The target is a mosquito (Culicidae) acylphosphatase: MGVQDVQDHVPVQCDFEIFGQVQGCGFTKHCRDNCIALGIKGWVKNSKQGTIMGKMQGAKADVNKMVEWLSKTGSPGCKIDKAEFTNWGTLSRFAFTDFAIRF

The starting binder is a nanobody: QVQLVESGGGLVQAGASLRLSCAASGSISSVRINAIGWYRQAPGKQRELVAAINIGRGSTNYADSVKGRFTISRDRAKNMVYLQMNSLKPEDTAVYYCNFLYVGSYPLDNSWGQGTQVTVSS

Modelled complex:
């Protein structure tokens, strides 16, 4: 196992906010399903400002797959104008046991 | 190409247990997937994900309505995924389906099997 392989498994976290025509198209449901598929913990919600926002905790490689999906693809029928990822950090312990849609 | 077939449903009394099985007909490793999930659909409702198990890490996640009562597990040697359902309630009555979960994709409408009926009587 090389150094790059170890880095791909490092637990990380970040916050995200997705701007555009992103509410009302199933974005939070698809986000939850994708995170479950990758073993990512955290939460997602529709914000009052019309964005999708949340927090992800998982292996670095898996979180990066979600960064790509949140930035470029999103749910069918949505239009992503911008995606922001902030508060990056490594973790020794996850703060969440599941991935949930919040209200 | 890998097929998933559900089994193990039945008619039971409230409080009973059932174990559902999801049999894969080929190598799951030959399919680019991230997880296998159990979904359910009650009459007149949308299909909902109730449990999932990550193929690589083995981590599990559950809908709030089933936490503490349902357990998803995998037998890699038998190529099986199970859903152990304890403390069953009439609200758990539904057709149960298993399907693959893919990052960046959505299950196609024609990807679902016939499912297995679970009926919980009071």
């Amino acid at each position: 196992m090389g150094v790059q392989d170890v880095q791909d498994h490092v637990p990380v976290q970040c916050d995200f906010e997705i701007f555009g025509q992103v509410q009302g198209c199933g974005f939070t449901k698809h986000c939850r399903d994708n995170c479950i598929a990758l073993g990512i913990k955290g939460w997602v919600k529709n914000s009052k400002q019309g964005t999708i926002m949340g927090k992800m905790q998982g292996a670095k490689a898996d979180v990066n797959k979600m960064v790509e999906w949140l930035s470029k693809t999103g749910s069918p029928g949505c239009k992503i104008d911008k995606a922001e990822f902030t508060n990056w950090g490594t973790l020794s312990r996850f703060a969440f046991t599941d991935f949930a849609i919040r209200f | 190409q890998v097929q998933l077939v559900e089994s193990g449903g039945g008619l039971v009394q409230a409080g009973a247990s059932l174990r559902l099985s999801c049999a894969a007909s080929g190598s799951i490793s030959s399919v680019r997937i991230n997880a296998i999930g159990w979904y359910r659909q009650a009459p007149g409702k949308q299909r909902e994900l109730v449990a999932a198990i990550n193929i690589g890490r083995g981590s599990t996640n559950y809908a709030d309505s089933v936490k503490g009562r349902f357990t998803i597990s995998r037998d890699r040697a038998k190529n099986m995924v199970y859903l152990q359902m304890n403390s069953l309630k009439p609200e758990d009555t539904a057709v149960y389906y298993c399907n693959f979960l893919y990052v960046g994709s959505y299950p196609l409408d024609n990807s679902w099997g016939q499912g297995t009926q679970v009926t919980v009587s009071s």

The site is mostly helical, including the target's D33, I36, A37, L38, D62 and W69, with D98 in a loop. The nanobody meets it with framework residues as well as its CDR loops, and is numbered sequentially, not by an antibody scheme. Every structure and binding outcome here is computed, not measured. Each mutant is compared with the parent, the best design so far, and substitutions are always in the binder.

Q: What happens with S to D at position 29 and S to P at position 105?

A: Predicted affinity rises sharply, and this mutant becomes the parent. In CDR3, S105 only grazed target N34, whereas P105 rests against target E68 and makes a backbone hydrogen bond to T73. The binder shifts, bringing framework Q46 and R47 to target K29. Position 29 in CDR1 has no lasting contact either way, so a proline-stiffened loop is the likelier explanation, though neither substitution is tested alone.

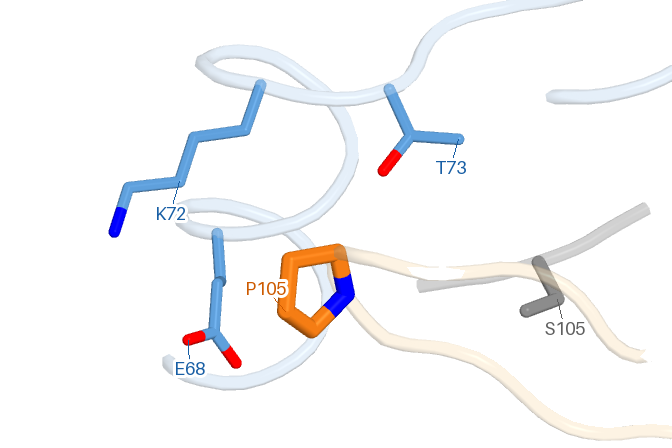
S to P at 105 near target E68, K72 and T73, with the old binder overlaid on the new pose, the old side chain gray, the new one orange and the target blue. Here and below, any dashes link polar atoms that lie close in one sampled model; only those that persist from model to model count as bonds in the text.

Q: How about R to Y at position 57 with P to A at position 105?

A: The modelled interface deteriorates. In CDR2, Y57 lies against target L38 and G39, but trades arginine's salt bridge with target D62 for a hydrogen bond. A105 loses proline's hold on target E68 and T73, and the pose moves. Either loss could be responsible.

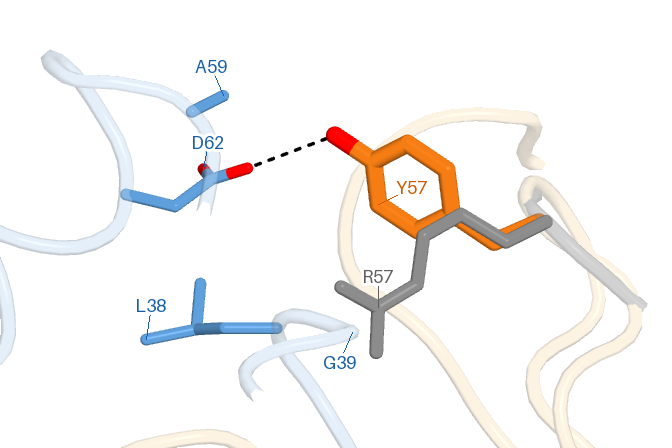
R to Y at 57 near target L38, G39 and D62, with the old binder overlaid on the new pose.

Q: What does N to Y at position 34 do?

A: Predicted affinity falls. This CDR1 asparagine only brushed target K65, while tyrosine settles against target L38. That looks like a useful hydrophobic contact, so the contacts leave the decline unexplained.

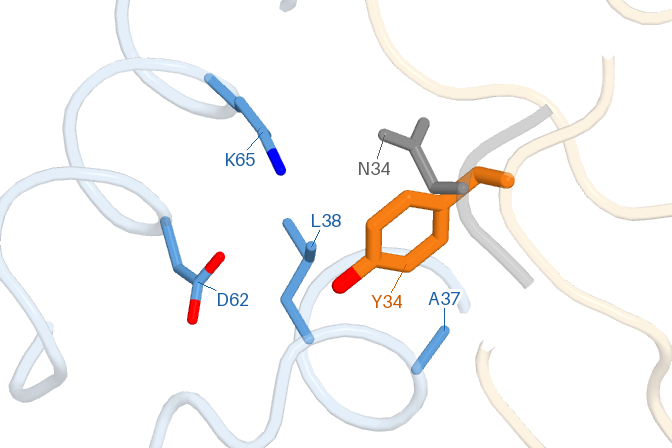
N to Y at 34 beside target A37, L38 and K65.

Q: And L to M at position 101 with G to Q at position 104?

A: The modelled interface deteriorates badly. In CDR3, M101 keeps leucine's contact with target A37, and Q104, like glycine, just skims target W69 and T73. Yet the binder shifts, pulling its L49 and A52 off target A37. The loop's shape may have changed.

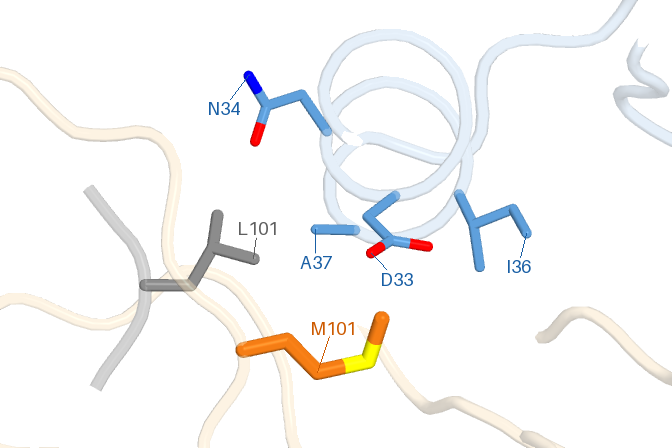
L to M at 101 beside target D33, N34 and A37.

Q: What comes of N to D at position 61 and L to F at position 101?

A: Predicted affinity drops steeply, and the mutant cannot be placed reliably. The parent's N61, in CDR2, touches target I36 and G39 and hydrogen bonds to the A37 backbone. Aspartate lacks that amide donor, and phenylalanine may crowd target A37, but both explanations are conjecture.

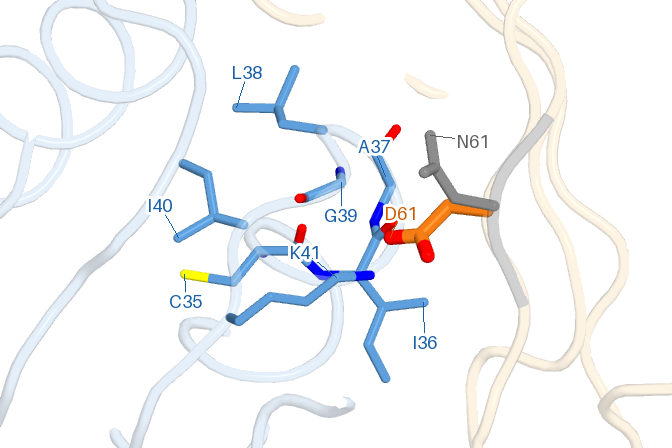
N to D at 61 near target I36, A37 and G39, with the mutant overlaid on the parent's pose.

Q: How does G to S at position 104 fare with Y to F at position 106?

A: The modelled interface deteriorates severely, leaving no trustworthy pose. Binder G104 was only lightly touching the target, and Y106 has had no stable contact since the first pose shift. Perhaps CDR3 needs a backbone turn that glycine makes easily.

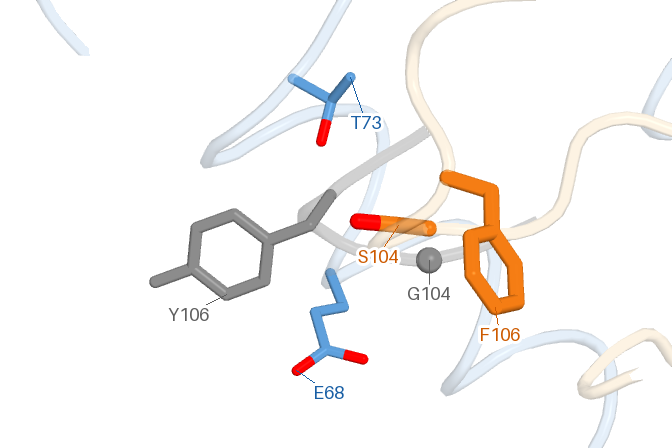
G to S at 104 and Y to F at 106 near target E68 and T73, with the mutant overlaid on the parent's pose.

Q: What about R to N at position 57 and G to W at position 104?

A: A large fall in predicted affinity follows. W104 gains contact with target E68 and W69, but N57 gives up the salt bridge to target D62 and merely grazes G39. The binder also shifts away from target K29. The added bulk evidently does not make up for these losses.

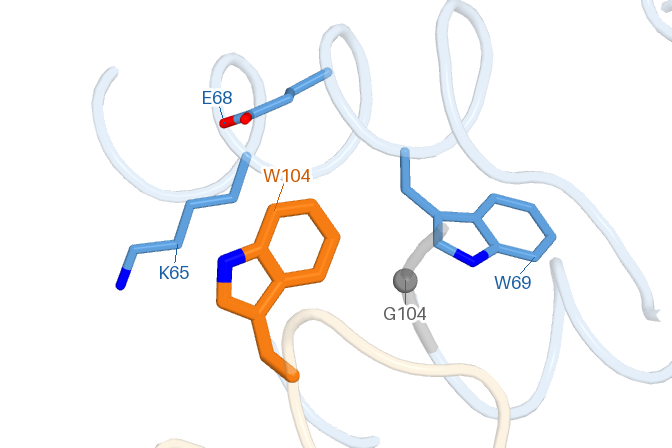
G to W at 104 near target K65, E68 and W69, with the old binder overlaid on the new pose.

Q: What is the effect of A to P at position 52 and N to R at position 61?

A: Predicted affinity holds about level, and the parent stays. In CDR2, P52 adds target I36 to alanine's contact with A37. R61 forms a salt bridge with target D98, but loses the hydrogen bond to A37 and sits near the like-charged target R32. Gains and costs seem to cancel.

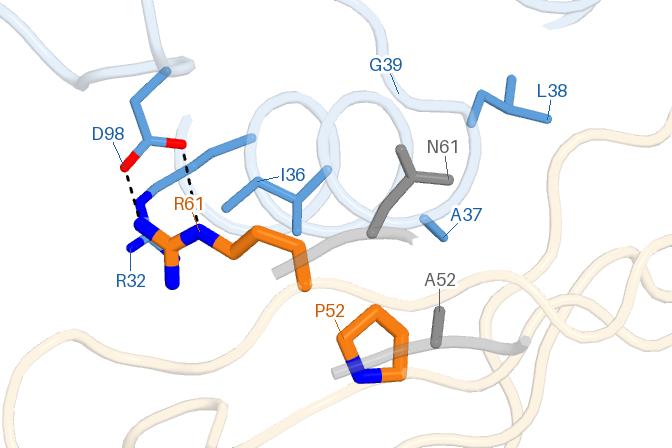
N to R at 61 and A to P at 52 near target R32, I36, A37 and D98.

Q: What does R to L at position 57 do on its own?

A: The modelled interface deteriorates. Leucine cannot pair with target D62 and only brushes target H9. As a lone substitution, this is good evidence that the salt bridge helps.

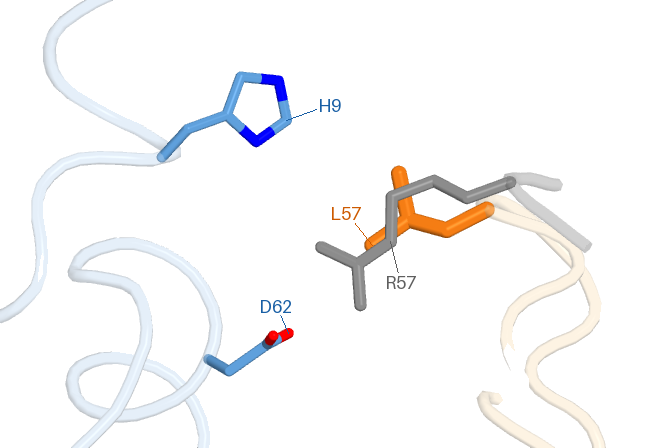
R to L at 57 with target H9 and D62.

Q: How about P to G at position 107?

A: Predicted affinity falls. This CDR3 proline had no lasting contact, and glycine scarcely reaches target E68. The pose shifts, however, and framework L49 leaves target D33 and A37. Proline probably helps by bracing the loop.

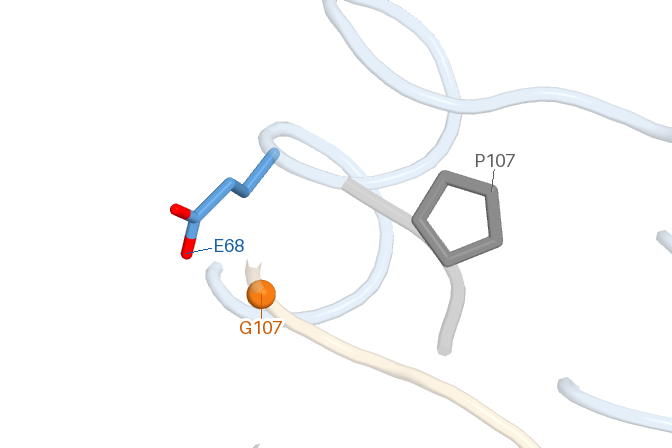
P to G at 107 near target E68, with the old binder overlaid on the new pose.

Q: And N to G at position 34 with L to Y at position 101?

A: Predicted affinity plunges, and no dependable pose emerges. Binder N34 had little contact to lose, while L101 lay against target A37. A looser CDR1 or an oversized ring at 101 could be to blame.

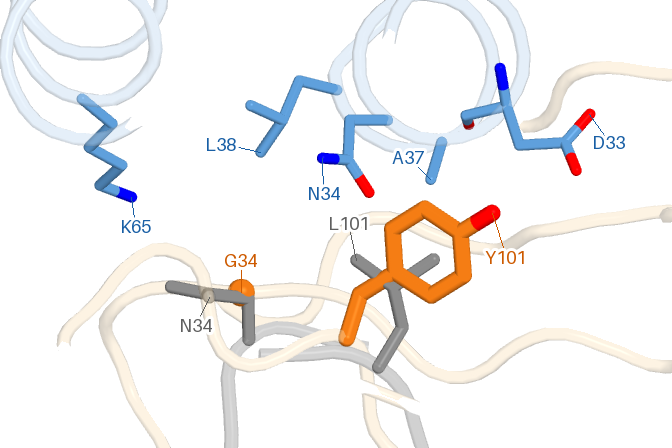
L to Y at 101 and N to G at 34 near target D33, N34, A37 and K65.

Q: What follows from L to I at position 101 and G to L at position 104?

A: The modelled interface deteriorates drastically, with the binder's placement uncertain. Isoleucine moves the branch point of the side chain that met target A37, and leucine adds bulk near target W69. Both could distort CDR3, but their effects cannot be separated.

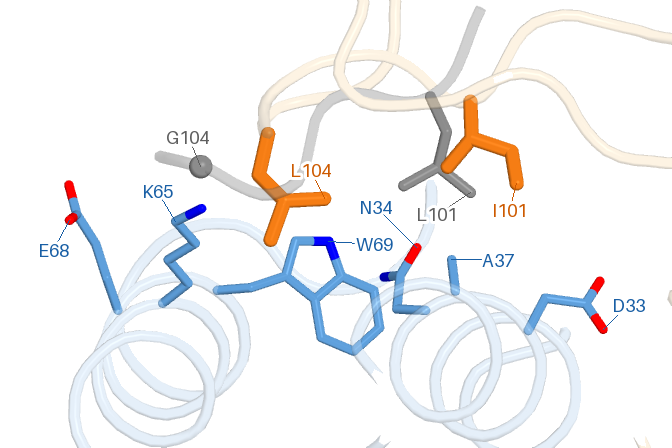
L to I at 101 and G to L at 104 near target A37, E68 and W69.

Q: What happens with V to W at position 103?

A: Predicted affinity rises strongly, making this the new parent. In CDR3, valine already touched target N34, L38, K65 and W69. Tryptophan keeps them all and reaches A37, which binder L101 releases. The broad indole ring probably fills this largely nonpolar patch between helices more completely. Framework D64 also gains a hydrogen bond to target T97.

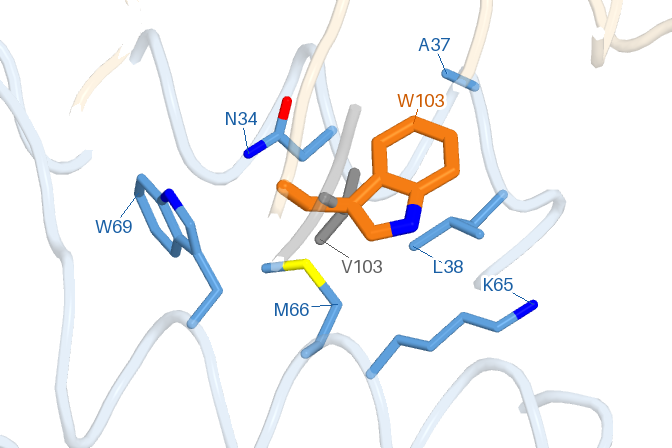
V to W at 103 among target N34, A37, L38, K65 and W69.

Q: How do P to T at position 105 and D to V at position 109 fare?

A: The modelled interface deteriorates sharply. T105 loses the backbone hydrogen bond to target T73, and binder W103 slips off target N34. Position 109, also in CDR3, has no stable contact either way. A bracing role for proline would fit, though V109 may contribute.

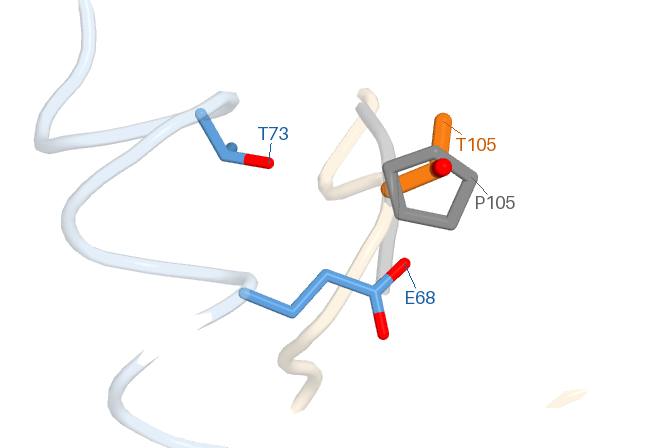
P to T at 105 beside target E68 and T73.

Q: What about R to L at position 57 with W to I at position 103?

A: Predicted affinity falls a long way. L57 again forfeits the salt bridge to target D62, and the smaller I103 keeps target N34, L38 and W69 but loses A37 and K65. Both probably cost something.

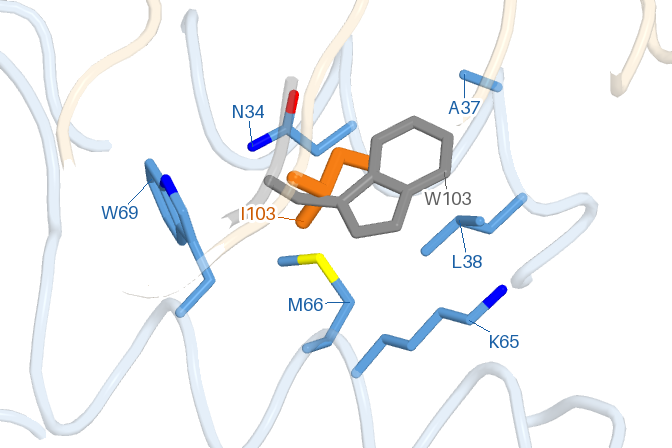
W to I at 103 among target N34, A37, L38, K65 and W69.

Q: What does L to G at position 108 do?

A: It makes the modelled interface deteriorate greatly. This CDR3 leucine only grazed target P76, and glycine has no lasting contact. Yet binder W103 now loses target K65 and W69, suggesting that L108 supports the loop that positions the tryptophan.

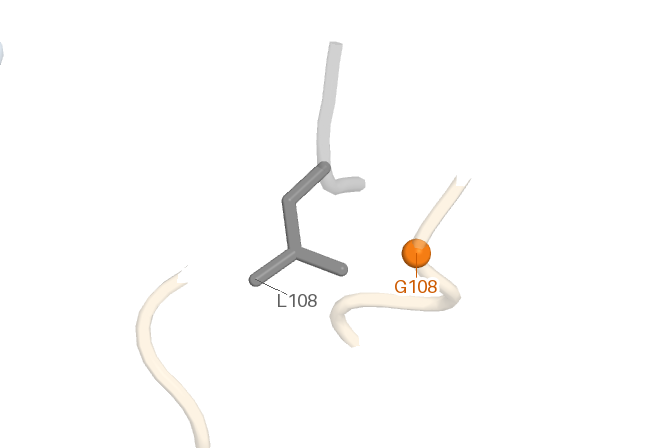
L to G at 108, with the old binder overlaid on the new pose and no target residue near enough to draw.

Q: And G to S at position 56 with Y to F at position 102?

A: Predicted affinity rises, and both substitutions are kept. Position 56 in CDR2 makes no stable contact before or after, and F102 in CDR3 gains only a faint touch on target W69. The contacts do not explain the gain.

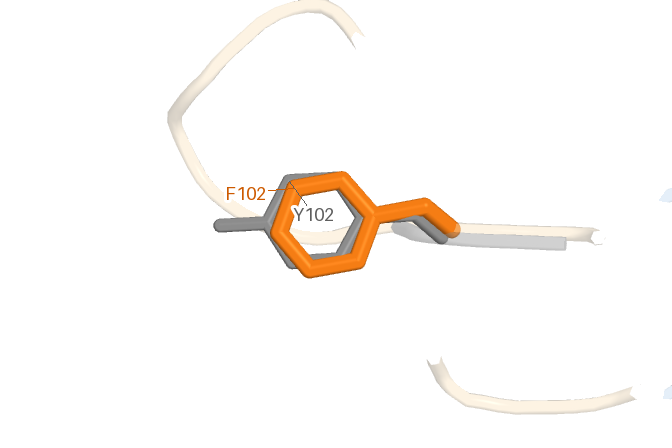
Y to F at 102, with no target residue near enough to draw.

That mutant is the best overall, with a confidently modelled interface and predicted affinity far above the start. It carries D29, S56, F102, W103 and P105: QVQLVESGGGLVQAGASLRLSCAASGSIDSVRINAIGWYRQAPGKQRELVAAINISRGSTNYADSVKGRFTISRDRAKNMVYLQMNSLKPEDTAVYYCNFLFWGPYPLDNSWGQGTQVTVSS

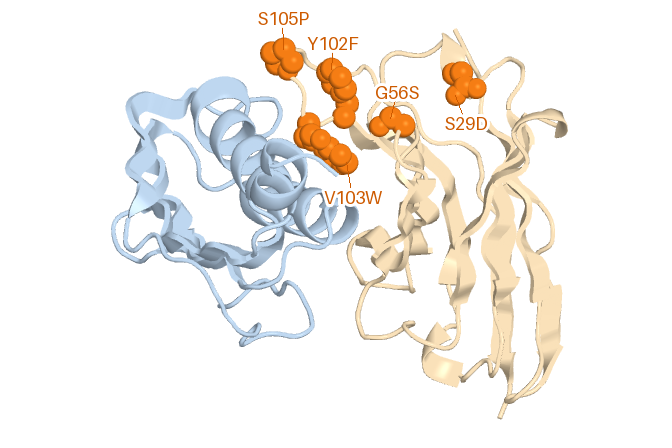
The final complex, with the target pale blue, the binder pale orange and the substituted side chains as orange spheres.

For this target, the predictions favor a large aromatic at binder position 103, against target N34, A37, L38, K65 and W69, and a positive side chain at 57, paired with target D62. Binder L49, A52, N61 and L101 cover the target's stretch from R32 to G39, while framework E48 pairs with target R32 and D64 hydrogen bonds to target T97.

They also favor preserving the shape of CDR3 with P105, P107, L108 and G104, whose backbone bonds to target T73 in the final model. Avoid glycine at 107 or 108, tyrosine at 34 and uncharged residues at 57. Be wary of replacing L101 or G104: every such mutant fares far worse in prediction, although each carries a second substitution.